Biochemist: The target is bacterial phosphoribosylglycinamide formyltransferase, with this sequence: MKIAVLLSGSGRTLDNFHEKIAAGLLNASIEVVVSNVVSALGLTKARQYGYPAFPSRSNKETNDILSNYDVELVCLAGYLKLYKPLPQWARRVLNIHPALIPSFCGPGYYGMHVHRAVLKRGVKVSGCTVHFANEVYDEGPIVVQQCVPVFDDDSPETIAGRVFDSECIAYPEAINLIAEKGVDYYWRNLS

The starting minibinder is: GRKYQFIMPDLSQFKVSQRYELEDLLFAVWMGEDPDKVRRQFEDFVKKEGITDENAVEHFYELLDSFIDDVREMEAEEAAAAQ

Co-folded model of the target and the binder:
């Protein structure tokens, strides 16, 4: 599976993908890395790993960059900017959310506030969700969900760490499943 | 409600205790808060927290400005669609 990685920050998901590819646990090749932030550490890491890596100021520029590479999936990895795909990628954009959709998603559920809300509500299970993004971002088909326990002595910080460890498993697994089953498989029940 | 989902970037260059307020600053921009007010709030936060990592501070300013531009583009699209 030939992927693009879009990021805005330190690139900890890029680090995970690189490690999992080297270990034979992610059957993908990273064709290009794009960031909307010139100073993003993730761009520096991408270049150190040997990946083509570019800053981008607009959706048009991002799509022009991606068009120079053989990209089959666009993986959002902490990408703050709204990505608007070209038609060839309209059903080929992946995102990950640090909760079990449909729970703890939508307005007000972002970053550490998700994990604070998990603790406040008193749920015993949290996790992450890898899904296709569509026009209403969180409503694309779900590919993988990974559960993690929530313990009575957890803080938002300890939940965030446990959830991120699960993201490091779930995101590669989702990409591998899409490579095996094909993109159309996941869109088959939506009309 | 906005058409597009707010997605939080990786802020791991900051202490976990600092991320709550920084996330709220980015969300305030998403919700249409005055960009100059948000920039001042971040500047005050940097002083209050004693943040000395100049690269982390510059990264957040760039992230904030890029995000302000994204919100402006989205607002312009919404206005054009209403005509």
């Amino acid at each position: 599976m030939k992927i693009a990685v879009l990021l805005s920050g330190s690139g900890r998901t890029l680090d995970n993908f690189h490690e999992k590819i080297a270990a034979g646990l992610l059957n993908a090749s990273i064709e290009v890395v794009v960031s909307n932030v010139v100073s993003a550490l993730g761009l520096t890491k991408a270049r150190q790993y040997g990946y083509p890596a570019f800053p981008s100021r607009s959706n048009k520029e991002t799509n022009d960059i991606l068009s120079n590479y053989d990209v089959e999936l666009v993986c959002l990895a902490g990408y703050l900017k709204l990505y608007k795909p070209l038609p060839q990628w309209a059903r080929r954009v992946l995102n990950i959310h640090p909760a079990l959709i449909p729970s703890f998603c939508g307005p007000g559920y972002y970053g550490m506030h998700v994990h604070r809300a998990v603790l406040k509500r008193g749920v015993k299970v949290s996790g992450c969700t890898v899904h296709f993004a569509n026009e209403v971002y969180d409503e694309g088909p779900i590919v993988v969900q990974q559960c993690v326990p929530v313990f009575d002595d957890d803080s938002p910080e300890t939940i965030a760490g446990r959830v991120f460890d699960s993201e490091c498993i779930a995101y590669p697994e989702a990409i591998n499943l899409i490579a095996e089953k094909g993109v159309d498989y996941y869109w088959r029940n939506l009309s | 409600g906005r058409k597009y989902q707010f997605i939080m970037p990786d802020l791991s260059q900051f202490k976990v205790s600092q991320r709550y307020e920084l996330e709220d600053l980015l969300f305030a921009v998403w919700m249409g808060e005055d960009p100059d007010k948000v920039r001042r709030q971040f500047e005050d936060f940097v002083k209050k927290e004693g943040i000395t990592d100049e690269n982390a501070v510059e990264h957040f300013y760039e992230l904030l400005d890029s995000f302000i531009d994204d919100v402006r583009e989205m607002e312009a699209e919404e206005a054009a669609a209403a005509q």

Structural biologist: All structures and binding effects here are computed rather than measured.

Biochemist: The first mutant changes binder leucine 63 to tryptophan, in helix 3, where the leucine rests against target Val37 and Leu80. Is that harmful or helpful?

Structural biologist: Harmful, by prediction. The mutant has no reliable placement, perhaps because tryptophan is too bulky for this hydrophobic patch. The starting design remains the parent, our best so far.

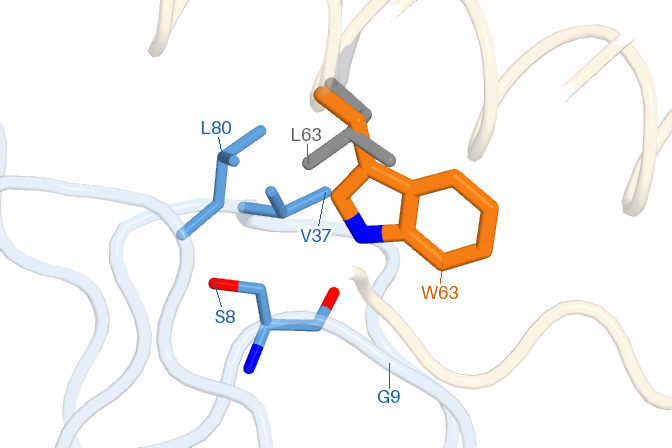
Binder leucine 63 to tryptophan is overlaid on the parent's pose, with the old side chain gray, the new one orange, and target residues including Val37 and Leu80 blue. In every panel, a dashed line is a polar contact in that particular model; the discussion ignores those that don't recur across predictions.

Biochemist: Binder Glu23, in helix 1, touches target Tyr110, Gly111 and Met112, hydrogen-bonding to the methionine's backbone. Binder Phe67, in helix 3, meets target Leu80. With glutamate 23 to tyrosine and phenylalanine 67 to tyrosine, would binding stay the same?

Structural biologist: No, it is predicted to decrease, and the pose is uncertain. Losing the hydrogen bond or putting a hydroxyl beside leucine could each contribute.

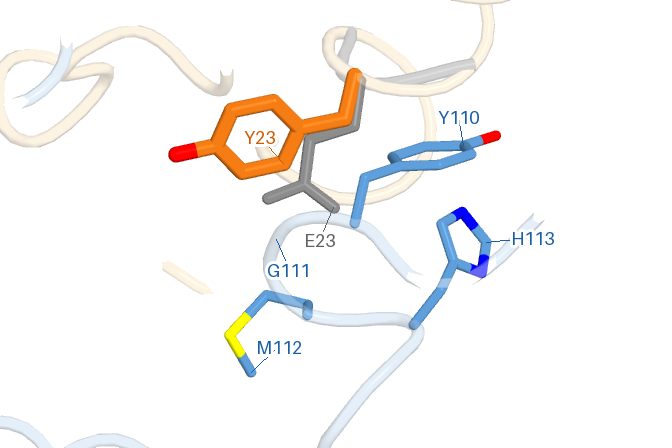
Binder glutamate 23 to tyrosine is overlaid near target Tyr110, Gly111 and Met112.

Biochemist: Binder Asp10, in a loop, hydrogen-bonds to target Ser10 and forms a salt bridge with target Arg12. What happens with aspartate 10 to proline?

Structural biologist: Predicted binding deteriorates, with no convincing pose. Proline's side chain offers neither charge nor hydrogen bonding, and may distort the loop.

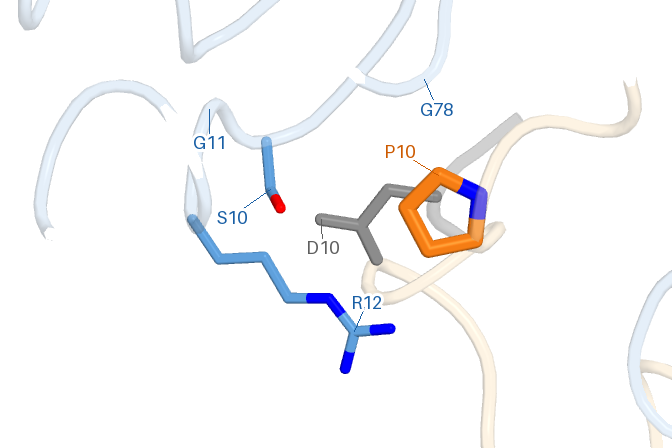
Binder aspartate 10 to proline is shown with target Ser10 and Arg12.

Biochemist: Should we expect improvement from glutamate 23 to arginine, at the target's Met112 backbone, plus glutamate 73 to serine, where binder helix 3 grazes target Lys81?

Structural biologist: No, expect a decline. The complex is uncertain. I suspect arginine cannot replace glutamate as a hydrogen-bond acceptor, but the two changes aren't separated.

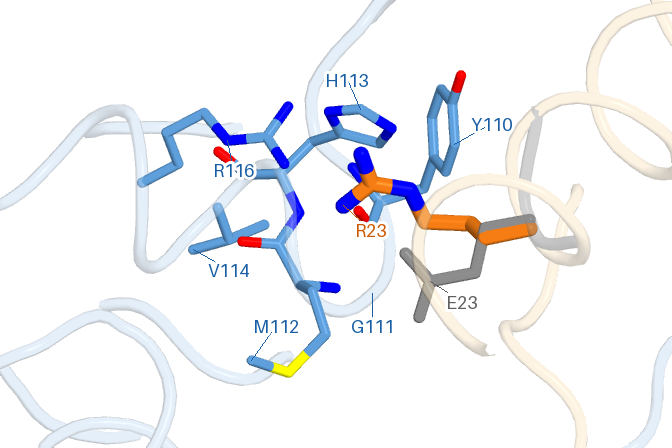
Binder glutamate 23 to arginine is overlaid near target Met112, His113 and Arg116.

Biochemist: Take glutamate 23 to tryptophan, at that same backbone contact, with leucine 26 to tryptophan, where binder helix 1 brushes target Leu80. Does this match, exceed or fall short of the parent?

Structural biologist: Its computed binding falls short, and no dependable pose emerges. Two large rings may crowd the interface, besides removing the carboxylate.

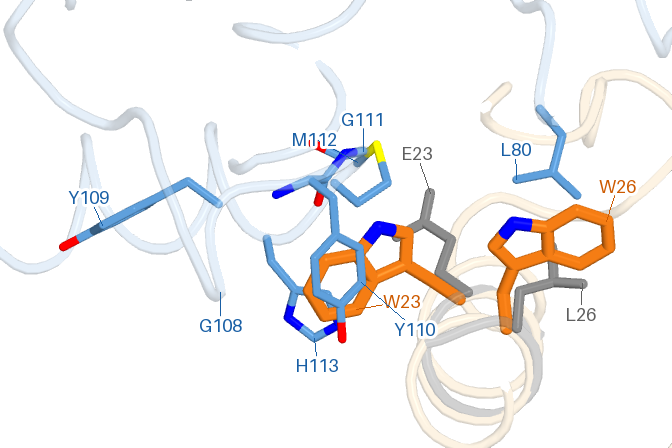
Binder glutamate 23 to tryptophan and leucine 26 to tryptophan are overlaid near target Leu80, Tyr110 and Met112.

Biochemist: In binder helix 1, Tyr20 lies against target Met112, Arg116 and Pro156, and binder Phe27 against target Tyr110. Does tyrosine 20 to arginine with phenylalanine 27 to glycine help or harm?

Structural biologist: It harms predicted binding and leaves the placement unclear. Lost aromatic packing, repulsion from target Arg116 and a helix loosened by glycine are all plausible causes.

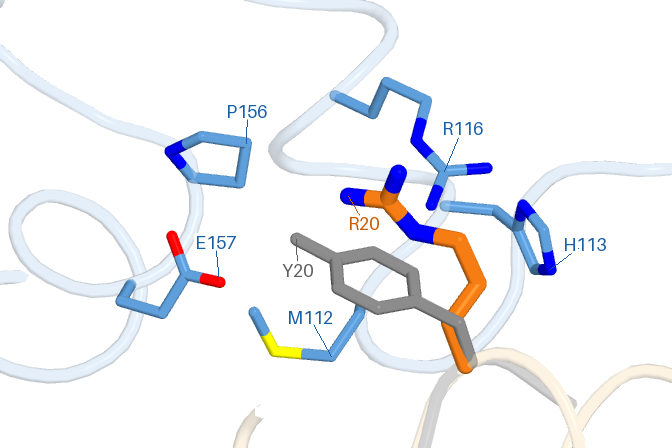
Binder tyrosine 20 to arginine is overlaid near target Met112, Arg116 and Pro156.

Biochemist: If phenylalanine 27 to tyrosine, against target Tyr110, were the binder's only change, would binding remain the same?

Structural biologist: No, it is predicted to increase, so this becomes the parent. The ring still meets Tyr110, while binder Gln5 loses a hydrogen bond to target Asp138. The contacts don't explain the gain.

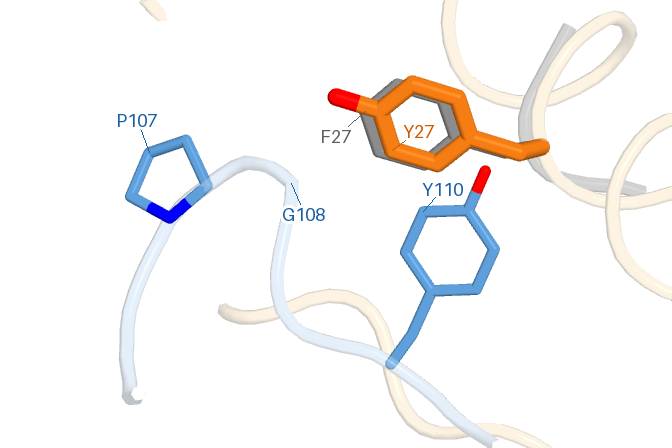
Binder phenylalanine 27 to tyrosine is shown with target Pro107, Gly108 and Tyr110.

Biochemist: Binder His59, in helix 3, hydrogen-bonds to the target's Ser8 backbone and touches its Val37 and Ala40. What does histidine 59 to serine do?

Structural biologist: Modelled binding improves, and the change carries forward. The serine touches target Ser39 and hydrogen-bonds to it through its own backbone, while binder Asn55 gains a bond to that target residue's backbone. A smaller side chain may let the helix settle against this loop.

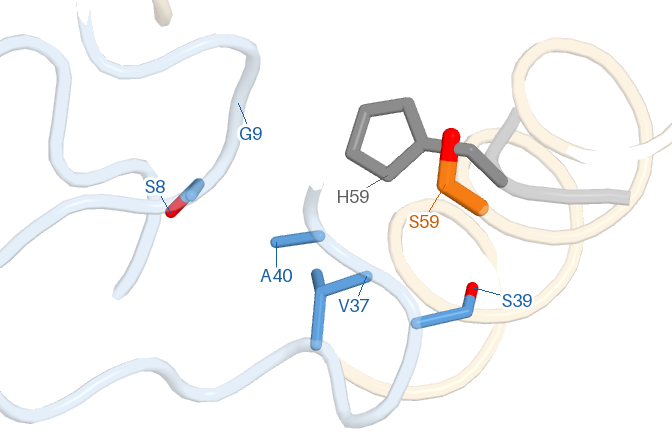
Binder histidine 59 to serine is shown with target Ser8, Val37 and Ser39.

Biochemist: Binder Asp70, in helix 3, makes a salt bridge with the target's Lys81 and a hydrogen bond to its Leu82 backbone. Should aspartate 70 to asparagine improve things?

Structural biologist: No, expect a large decline, with no trustworthy pose. Asparagine is similar in size but neutral, which suggests the charge matters.

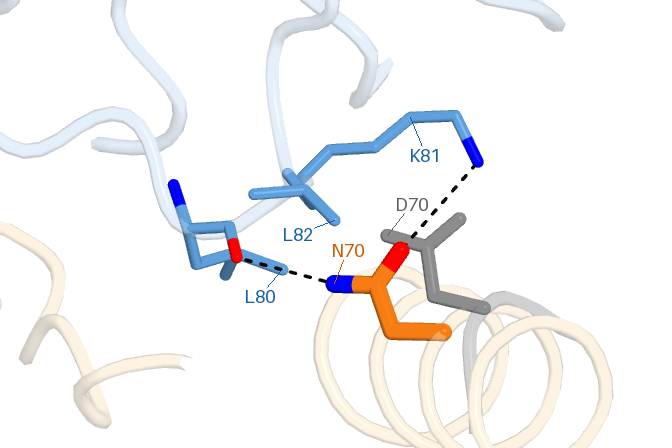
Binder aspartate 70 to asparagine is shown with target Lys81 and Leu82.

Biochemist: How does aspartate 10 to histidine, replacing the binder's partner for target Ser10 and Arg12, compare with the parent?

Structural biologist: It falls far short in predicted binding. Histidine still touches Arg12, but the hydrogen bond and salt bridge are gone, so contact alone seems insufficient.

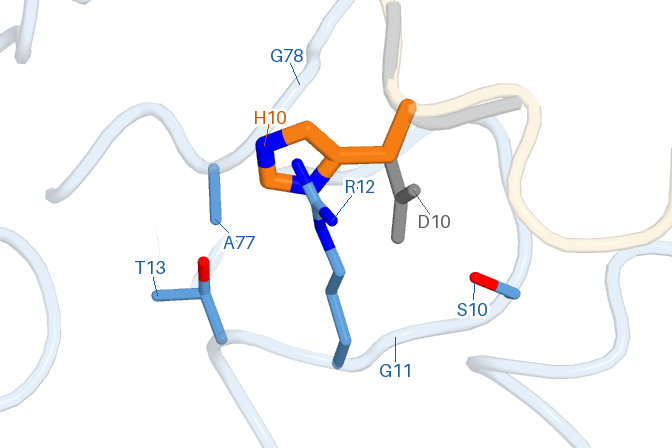
Binder aspartate 10 to histidine is shown with target Ser10 and Arg12.

Biochemist: Binder Arg19, in helix 1, sits near target Arg12. Is arginine 19 to glutamine harmful or helpful?

Structural biologist: Helpful, the prediction says, giving a new parent. Glutamine makes no persistent target contact, so relief of charge repulsion is the likely reason. Binder Gln13 gains contact with target Ser10 and Leu41, while binder Tyr4 and Val16 lose target Lys84 and Met112, respectively.

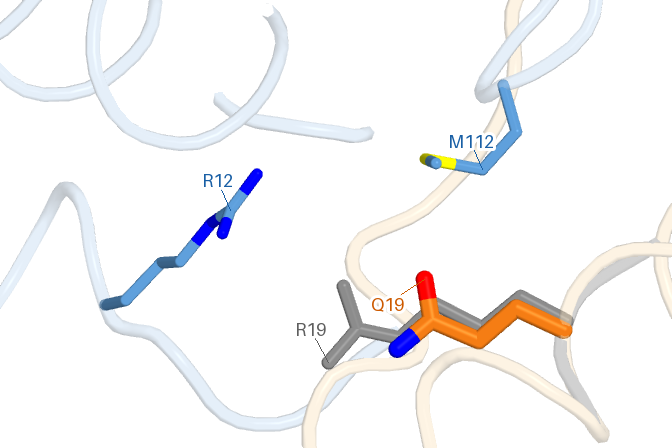
Binder arginine 19 to glutamine is shown with target Arg12 and Met112.

Biochemist: Binder Phe6, in a loop, touches target Leu80 and Tyr110, and binder Tyr20 now touches target Met112 and Arg116. Would phenylalanine 6 to isoleucine plus tyrosine 20 to phenylalanine leave binding unchanged?

Structural biologist: No, predicted binding increases greatly, and both changes join the parent. Isoleucine keeps the same partners, while the new phenylalanine adds target His113 and Pro156. Elsewhere, packing grows against target Val38, Ser39 and Met112, though hydrogen bonds from binder Ser59 and Ser66 disappear. A snugger hydrophobic fit seems likely, but neither change can take sole credit.

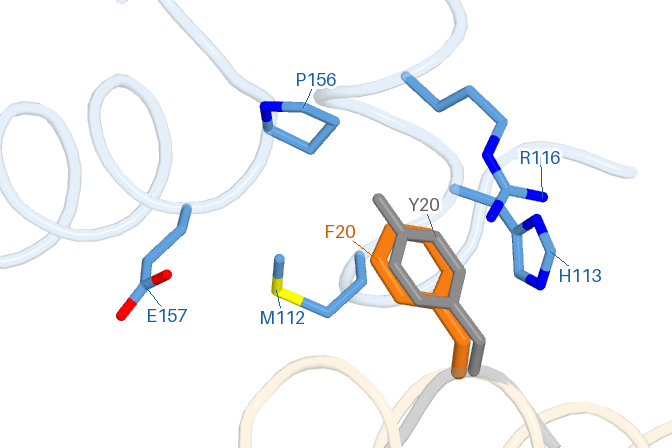
Binder tyrosine 20 to phenylalanine is shown with target Met112, His113, Arg116 and Pro156.

Biochemist: What happens with glutamate 23 to tyrosine alone, where the binder hydrogen-bonds to the target's Met112 backbone?

Structural biologist: Predicted binding deteriorates sharply, without a credible pose. This isolates position 23 and suggests the backbone there needs a well-placed carboxylate.

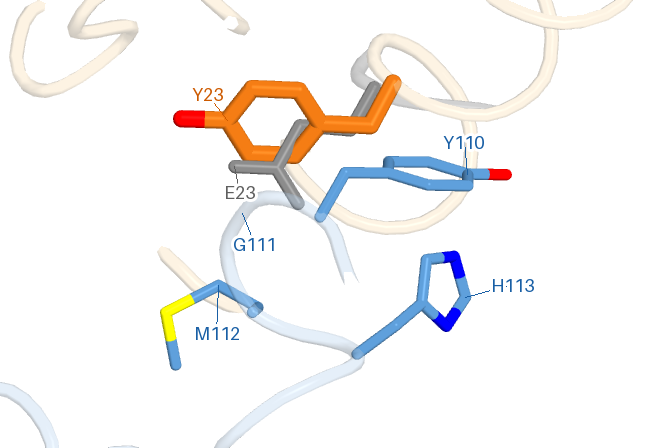
Binder glutamate 23 to tyrosine is shown with target Tyr110, Gly111 and Met112.

Biochemist: In this parent, binder loop residue Ser12 only skims target Ser10 and Arg12. Should we expect a gain from serine 12 to threonine?

Structural biologist: No, expect no meaningful difference, so the parent stays. Threonine rests against target Arg12 while binder Tyr4 loses target Glu135, possibly an even trade.

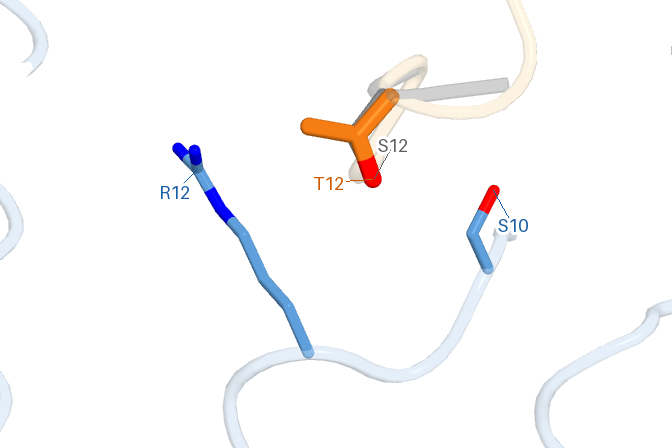
Binder serine 12 to threonine is shown with target Ser10 and Arg12.

Biochemist: Binder Glu62, in helix 3, touches target Val37 and Val38, and hydrogen-bonds to the target's Val38 and Ser39 backbone and Ser39 side chain. Where does glutamate 62 to asparagine stand against the parent?

Structural biologist: Its predicted binding falls short. Of those contacts, only the bond to the serine's side chain survives, probably because asparagine is shorter. Binder Tyr4 again loses target Glu135.

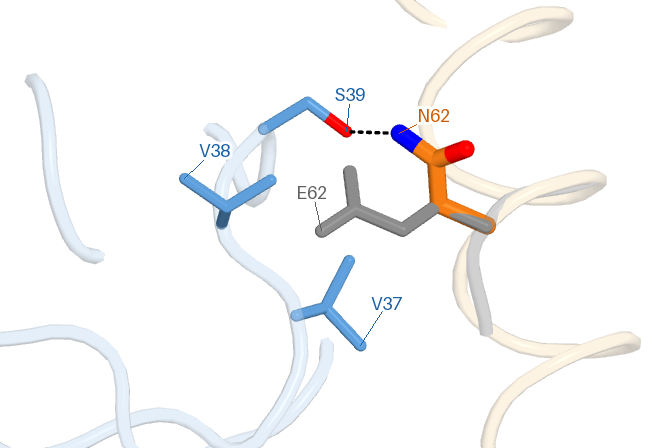
Binder glutamate 62 to asparagine is shown with target Val37, Val38 and Ser39.

Biochemist: Binder Val16, in helix 1, contacts target Met112 and Glu157. Does valine 16 to alanine help or harm?

Structural biologist: Neither; the prediction is roughly neutral, and the parent stays. Alanine keeps the glutamate contact and loses the methionine, which apparently matters little from this position.

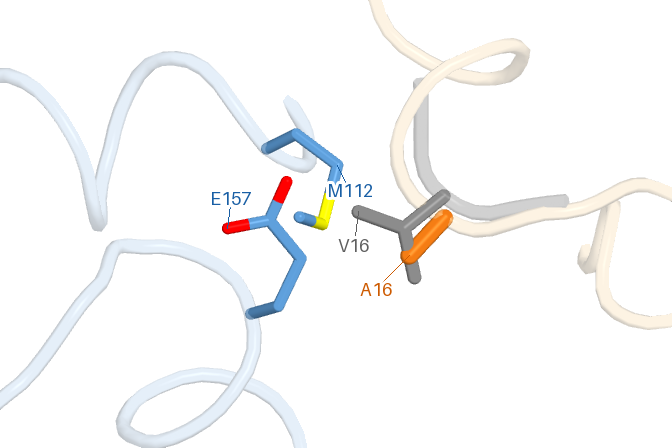
Binder valine 16 to alanine is shown with target Met112 and Glu157.

Biochemist: Which design ranks best overall?

Structural biologist: The one combining phenylalanine 6 to isoleucine, arginine 19 to glutamine, tyrosine 20 to phenylalanine, phenylalanine 27 to tyrosine and histidine 59 to serine. Its interface is confidently modelled, and its predicted binding is far better than the starting design's.

Its sequence is: GRKYQIIMPDLSQFKVSQQFELEDLLYAVWMGEDPDKVRRQFEDFVKKEGITDENAVESFYELLDSFIDDVREMEAEEAAAAQ

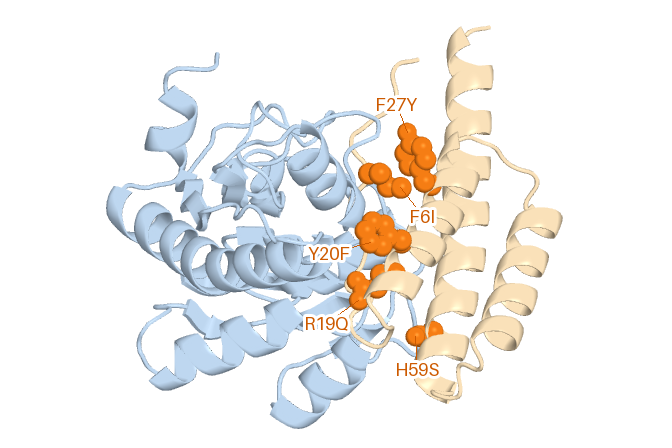
The whole final complex shows the target in pale blue and the binder in pale orange, with side chains that differ from the start as orange spheres.

Biochemist: What does this target want from a binder?

Structural biologist: The predictions favor acidic side chains at binder positions 10, 23, 62 and 70, facing the target's Ser10 and Arg12, Met112 backbone, Ser39 loop and Lys81, respectively. They favor hydrophobic packing from binder Ile6, Leu63 and Phe67 around target Leu80, and aromatic rings at binder positions 20 and 27 against target Met112 and Tyr110, though positions 6, 20 and 67 change only in pairs. A small residue suits binder position 59 and a neutral one suits 19, while 12 and 16 tolerate modest changes. They argue against removing those carboxylates, putting bulky rings at binder positions 23 or 63, or placing positive charge beside target Arg12.